Design review of a minibinder against the thioesterase PaaI

The target was hydroxyphenylacetyl-CoA thioesterase PaaI from Pseudomonadota: MSASEADALARRVADTMLSKEGTGPSWGLVIEESREGYARVRMLLRPDMANGHGIVHGGMIFSLADSAFAYACNSRNATTVAAHAAISFLSPAKVGETLIAEAVERSRSGRSGVYAVQVKADDGRTVAEFQGLSREIGGAIV

The starting design was a 74-residue minibinder: GRARRIFERLPKEEALRLAERIARENPGMPYALSMYPDGFARLILSGDRESLERYRREIEENYPGAEFEELEAN

Computed backbone of the complex, before any changes:
């Protein structure tokens, strides 16, 4: 399979996942780019994601990063789930900001993959660093 | 119950502006975008049927080249 074919497949997989899942639309995810082993996803931070002081819940930031991770690790059309994920929060995020999560494959071994996701605000501030361990479980998405 | 609509072939910048307006006007209404290098986007909306029909009519009036698909969301 050529590189352009692999990237086209990755995009079709991500689009299919987004169209069928409840989570991405519920959170207002925008897939800016999807390629083999890679995804860039943005999310506008809404009032319903924050506490009473306008600080966005860390769980929402984790959810954005986890979604970008999911699109990246499923990009080859082998159904893949998270085996482990960890996040470090580096800066608070507030309602009205747009966050961009960029997921990059770091390595693969057998059915396992390691992905790094950096979450940045639109002013360039790093909000979070996330690492996911993926596991292929058989089957295809498209 | 909830319905889901997919709008294809929206101009990318217009789709983003529309999605942000929808989010402002309808806090918590699910939406998602896929943005493509050719300058077009796919907008997914989920919500009550009345709200979706209002946005569908607006989209059809302003972007007659847009195509749509209805999905079972419930």
């Amino acid at each position: 399979m050529s590189a352009s074919e692999a990237d086209a497949l990755a995009r079709r997989v991500a689009d299919t996942m987004l169209s069928k899942e409840g989570t991405g639309p519920s959170w207002g995810l925008v897939i800016e780019e999807s390629r083999e082993g890679y995804a860039r996803v943005r999310m506008l931070l809404r009032p319903d994601m924050a506490n009473g002081h306008g600080i966005v819940h860390g769980g929402m930031i984790f959810s954005l990063a986890d979604s970008a991770f999911a699109y990246a690790c499923n990009s080859r059309n082998a159904t893949t789930v998270a085996a482990h994920a960890a996040i470090s929060f580096l800066s608070p995020a507030k309602v009205g900001e747009t966050l961009i999560a960029e997921a990059v494959e770091r390595s693969r071994s057998g059915r396992s993959g390691v992905y790094a996701v950096q979450v940045k605000a639109d002013d360039g501030r790093t909000v979070a660093e996330f690492q996911g361990l993926s596991r292929e479980i058989g089957g295809a998405i498209v | 119950g909830r319905a889901r609509r997919i709008f294809e072939r929206l101009p990318k910048e217009e789709a983003l502006r529309l999605a942000e307006r929808i989010a402002r006007e309808n806090p918590g209404m699910p939406y998602a975008l896929s943005m493509y290098p050719d300058g077009f986007a796919r907008l997914i909306l989920s919500g009550d049927r009345e709200s979706l029909e209002r946005y569908r009519r607006e989209i059809e009036e302003n972007y007659p080249g847009a195509e749509f698909e209805e999905l079972e969301a419930n």

The site ran from a helical stretch of the target (R11 to S26) through a loop (G28, L29) into a strand (V30 to E32). The binder's second strand, residues 30 to 36, lay along it, making backbone hydrogen bonds to target P25, G28, L29 and I31. Binder S34, Y36 and R42 gathered around target D15, while binder I44 rested against target L18 and S19. All structures and outcomes here are a model's predictions, and none was measured in a lab. Each mutant was compared with the reference, meaning the best design up to that point, and every edit refers to the binder.

L33→E scored below the starting design. The leucine had sat mid-strand against target V30, its backbone paired with target L29 and I31. With glutamate the binder could not be placed reliably, perhaps because a charge is costly to bury beside valine.

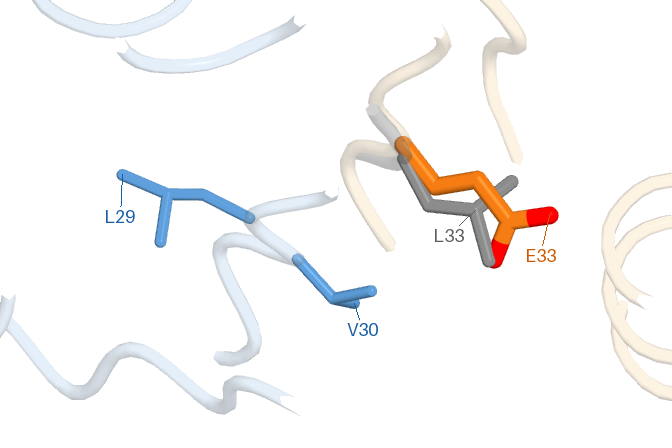
L33→E is shown near target L29 and V30, with the old side chain gray, the new one orange and target residues blue. In every panel, a dashed line is a polar contact in that particular model; some don't hold up in repeat predictions, and the text doesn't count them.

S46→N underperformed in silico. This third-strand serine had no lasting contact with the target, so the contacts do not explain why the mutant's placement became uncertain.

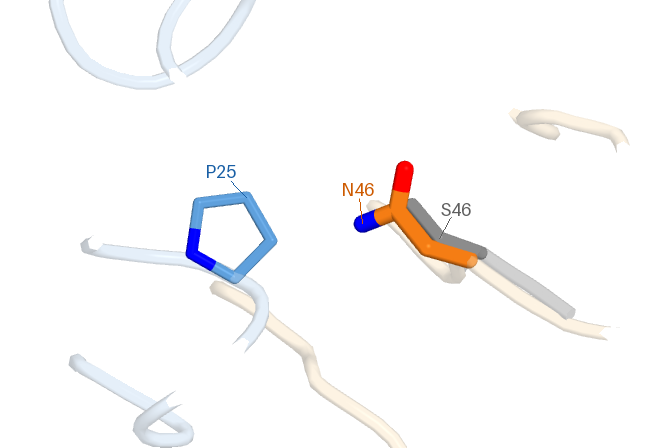
S46→N is overlaid on the earlier pose, with target P25.

G28→R was predicted to impair binding. The binder's loop glycine had only grazed target R46 and D48, and arginine gave no dependable complex. The loop may need glycine's conformational freedom.

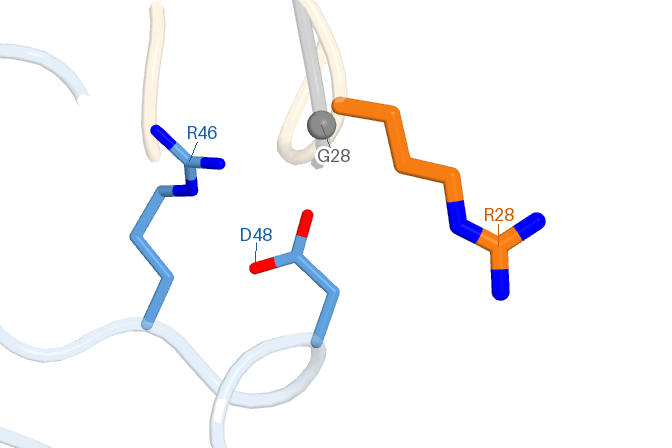
G28→R is overlaid on the earlier pose, with target R46 and D48.

L33→A scored far above the starting design and became the reference. Alanine kept the backbone pairing and the contact with target V30. Binder R42 gained packing against target D15, while binder L16 left target R42 and binder M35 lost its backbone hydrogen bond to target R11. A smaller nonpolar side chain may have let the strand settle more comfortably.

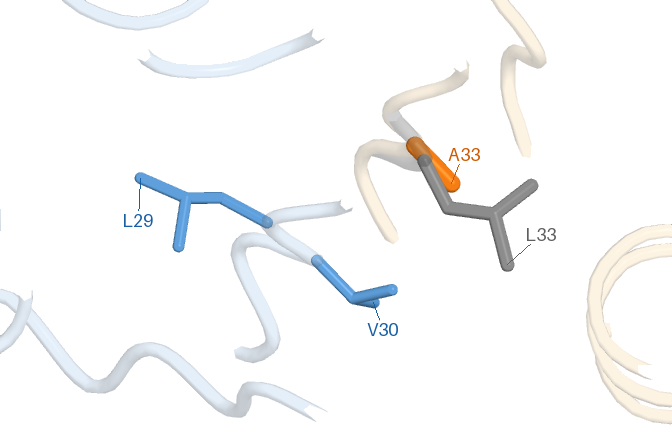
L33→A is shown with target L29 and V30.

R42→Y was far inferior by the score. The third-strand arginine had lain against target D15 and hydrogen-bonded to its backbone, whereas tyrosine left the binding mode unresolved. A flexible, positive side chain plausibly suits this acidic spot better than a rigid ring.

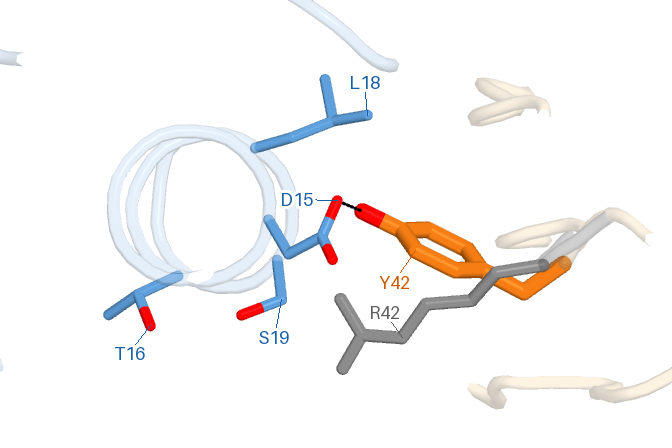
R42→Y is shown with target D15, T16, L18 and S19.

S34→D + Y36→F + R42→N underperformed by a wide margin. All three original residues had hydrogen-bonded to target D15, and no reliable arrangement emerged without them. Adding an acid while removing a ring hydroxyl and a positive charge probably made a poor match for aspartate, though no single edit can be blamed.

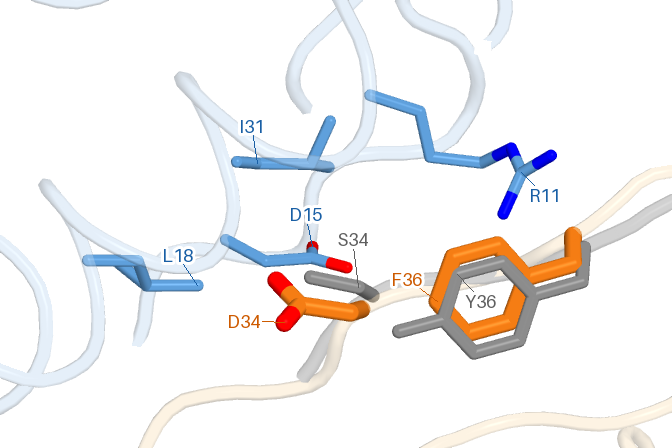
S34→D and Y36→F are overlaid on the earlier pose, with target R11, D15, L18 and I31.

A33→S scored far below the reference. Alanine had met target V30 within the paired strands, but the serine version had no trustworthy placement. Since the two are similar in size, the likely cost was a hydroxyl in a nonpolar contact.

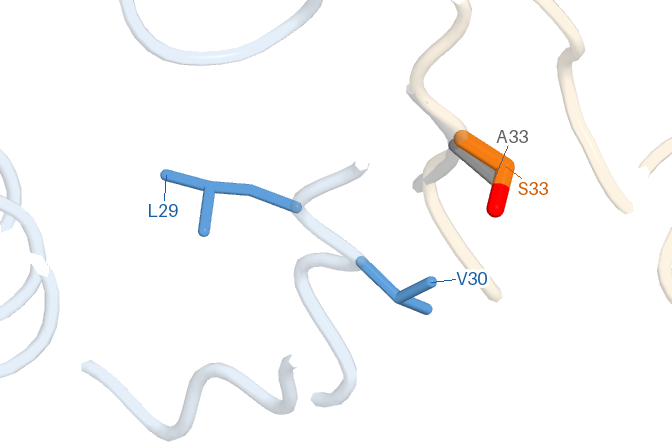
A33→S is shown with target L29 and V30.

A32→L was predicted to impair binding severely. The alanine's methyl group had fitted against target L18 and P25. Leucine yielded no convincing complex, suggesting too little room between the binder's strand and the target's helical stretch.

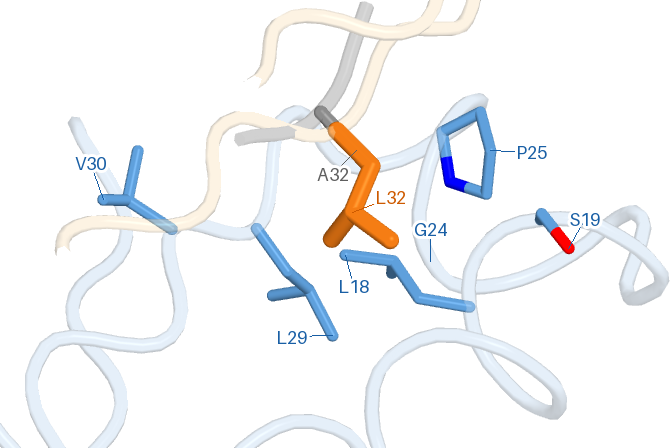
A32→L is overlaid on the earlier pose, among target residues including L18, P25 and L29.

P30→R outperformed the reference in silico and was carried forward with A33. At the start of the second strand, proline had touched target P25. Arginine lay against target S26 and hydrogen-bonded to its backbone, a gain that apparently outweighed the nearby positive charge of target R46.

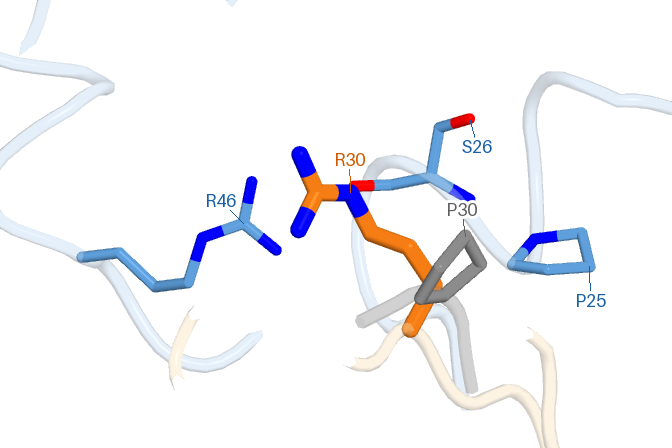
P30→R is shown with target P25, S26 and R46.

Y31→W + R42→Y + L71→H was inferior by the score. Tryptophan kept the backbone bond to target P25 but traded its contacts with G28 for packing on V30. Binder Y42 touched target D15 and S19 without arginine's hydrogen bond, and binder loop residue 71 lost its faint contact with S19. The separate costs could not be told apart.

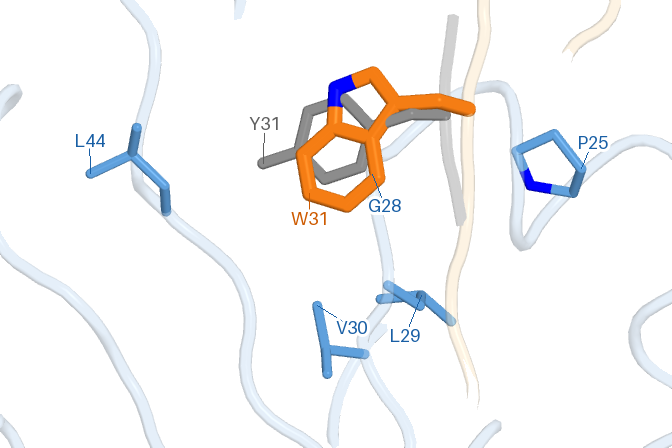
Y31→W is shown with target P25, G28, L29, V30 and L44.

R42→Y alone, now on the R30 background, scored far below the reference. Tyrosine still leaned on target D15 but made no hydrogen bond to its backbone, and binder R30 came up against target R46. Losing both a bond and a complementary charge near D15 may account for the drop.

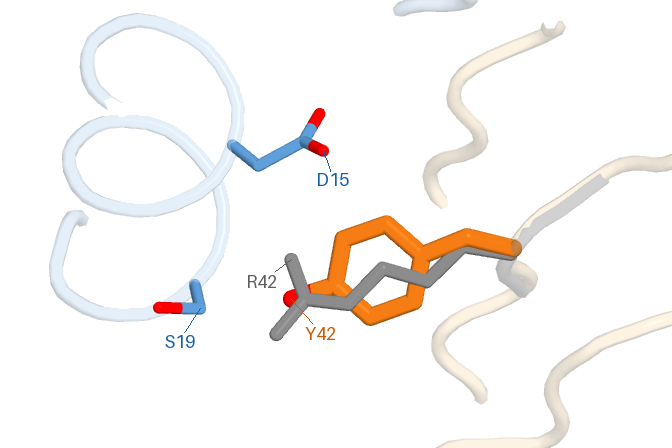
R42→Y is shown with target D15 and S19.

R30→L underperformed heavily. Leucine removed the like charge near target R46, but also the polar side chain that had reached S26, and the binder's position became uncertain. Simply replacing proline therefore seemed not to be the source of arginine's advantage.

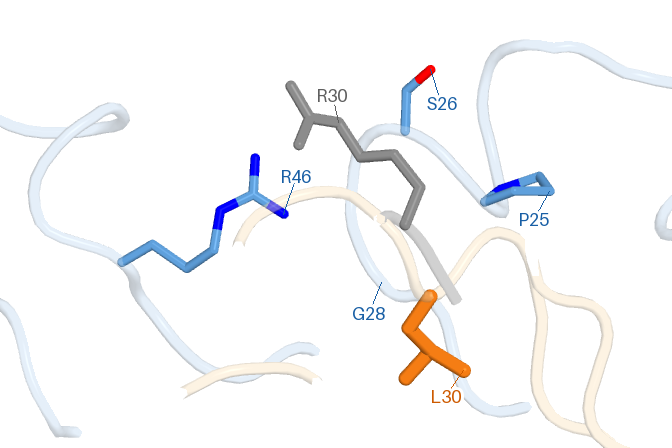
R30→L is overlaid on the earlier pose, with target P25, S26, G28 and R46.

Y31→F was predicted to impair binding. Tyrosine had made backbone hydrogen bonds to target P25 and G28, whereas phenylalanine only skimmed that stretch. The contacts do not show why removing a side-chain hydroxyl loosened the backbone.

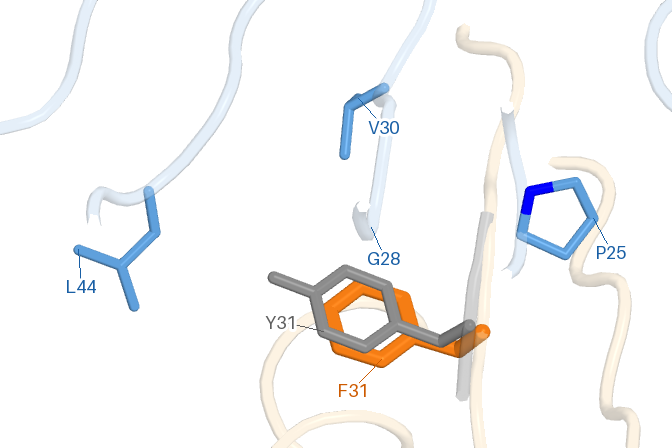
Y31→F is shown with target P25, G28, V30 and L44.

Y31→W + A33→I + R42→Y scored below the reference. Tryptophan covered target G28 and V30, isoleucine preserved alanine's contacts, and tyrosine again lacked the hydrogen bond to target D15. The loss was smaller than with R42→Y alone, hinting at compensation from the other edits, but isoleucine's own effect was not isolated.

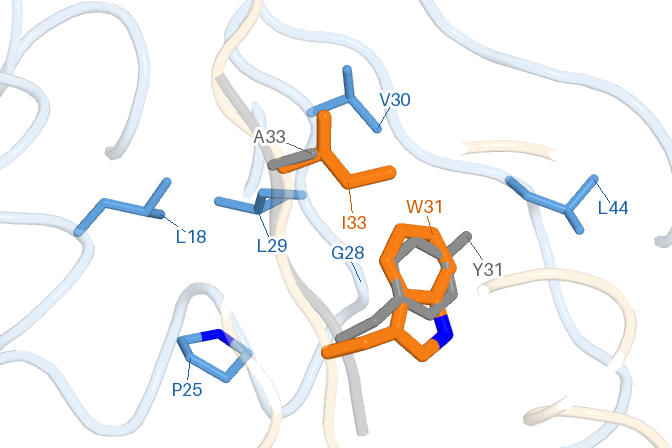
Y31→W and A33→I are shown among target residues including P25, G28, L29 and V30.

R5→Y + Y31→W + M35→L was superior by the score, and all three edits entered the reference. Tryptophan gave up the backbone bond to target G28 but extended its packing to V30. Leucine kept methionine's contacts with target V30, I31 and E32, and first-strand position 5 had no steady contact before or after. Binder Y36 and L71 gained packing on target R11 and S19 respectively, binder R30 was no longer close to the charge of target R46, and binder R42 lost its hydrogen bond to target D15. Broader packing may have helped, but the credit belongs to the set.

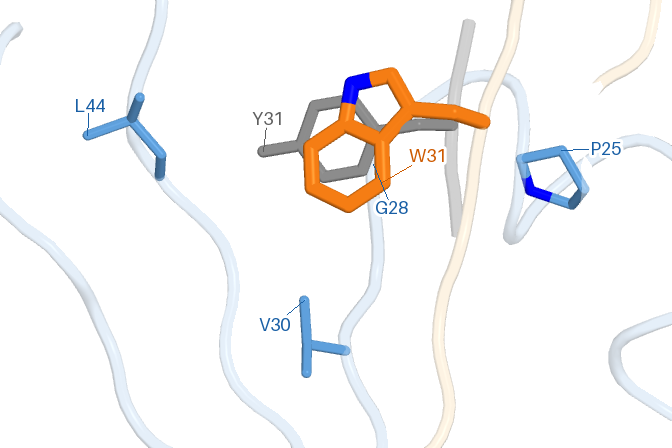
Y31→W is shown with target P25, G28, V30 and L44.

R42→Y on this new reference underperformed in silico. Tyrosine touched target S19 as well as D15, and binder S34 gained a hydrogen bond to target R11, but binder W31 slipped off target G28. Arginine had only packed against D15 here, so its advantage probably involved charge or shape beyond the hydrogen bond.

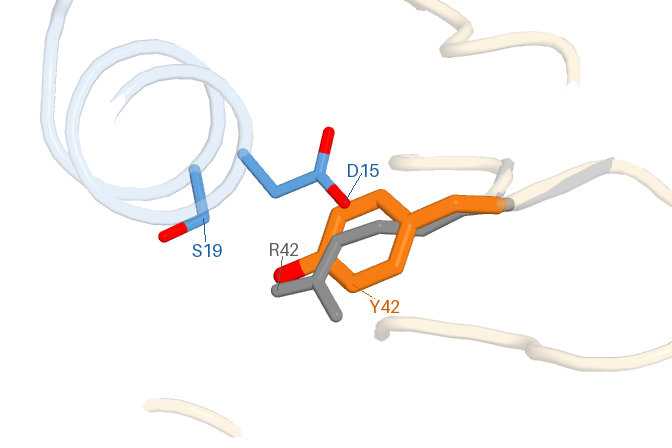
R42→Y is drawn beside target D15 and S19.

R4→L + Y36→V + L71→E scored below the reference. First-strand R4 had hydrogen-bonded to the backbone of target S19 and E21, while leucine merely brushed S19. Valine lost tyrosine's contacts with target R11 and D15, and glutamate scarcely reached S19. Binder R42 regained its bond to D15 and binder L16 met target V30, but this apparently did not offset the thinner coverage of the helix.

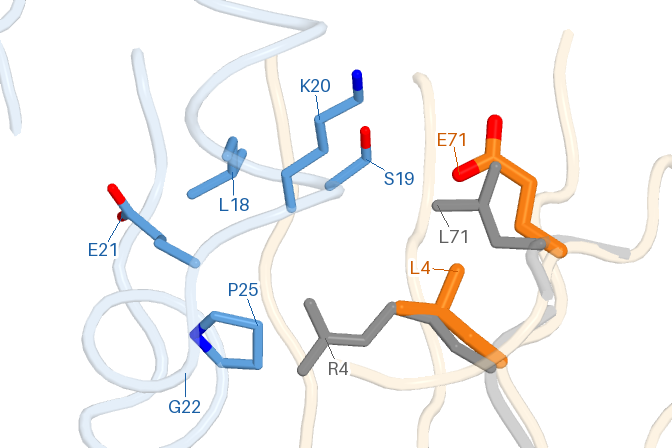
R4→L and L71→E are shown among target residues including S19, K20 and E21.

W31→F was inferior by the score. Phenylalanine retained the backbone bond to target P25 and the packing on G28, but no longer reached V30. This suggested that tryptophan's larger ring was useful for spanning the loop and strand.

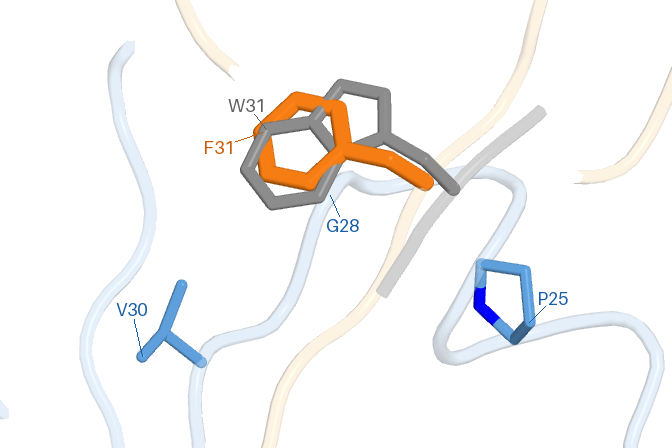
W31→F is shown with target P25, G28 and V30.

Y36→D scored about level with the reference and was not kept. Aspartate gave up tyrosine's contacts with target R11 and D15 and put a like charge near D15. New packing of binder P37 on target R11 and binder L16 on target V30 may have compensated.

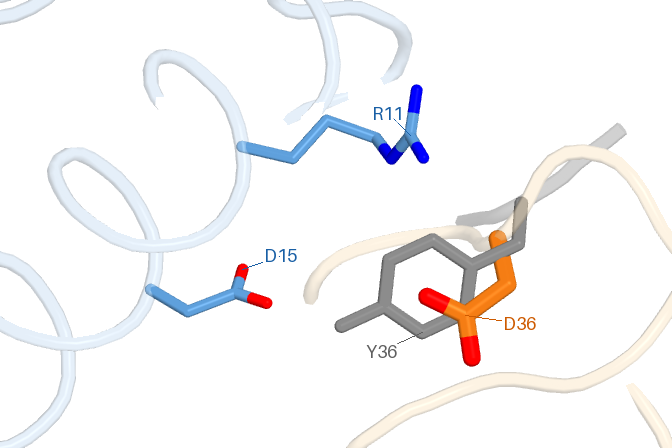
Y36→D is shown with target R11 and D15.

The best design overall carried R5→Y + P30→R + Y31→W + L33→A + M35→L. It scored far above the start, and its interface was predicted with confidence.

Its sequence was: GRARYIFERLPKEEALRLAERIARENPGMRWAASLYPDGFARLILSGDRESLERYRREIEENYPGAEFEELEAN

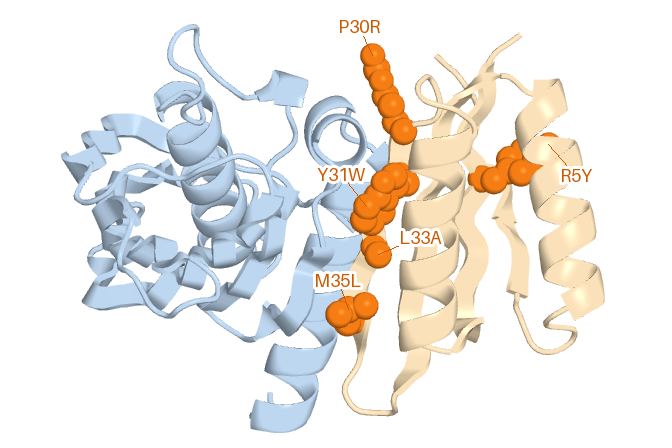
The whole complex is shown with the target pale blue, the binder pale orange and the side chains that differ from the start as orange spheres.

Against this target, the predictions favored a binder strand whose backbone pairs with target P25, L29 and I31. They preferred alanine at binder position 32, facing target L18 and P25, and at 33, facing target V30. Beside these, they favored arginine at binder position 30 near target S26 and a large aromatic at 31, with tryptophan spanning target G28 and V30. Leucine or methionine at binder position 35 covered target V30 and E32. On the helical side, arginine at binder position 42 was consistently preferred to tyrosine next to target D15. Binder R4, S34, I44 and L71 also held that side, though none was edited alone, and position 36 tolerated aspartate. In the binder, the predictions argued against leucine at 30 or 32, phenylalanine at 31, leucine or a polar or charged residue at 33, and removing the partners of target D15 all at once. They also favored keeping binder G28 and S46, despite how little either touched the target.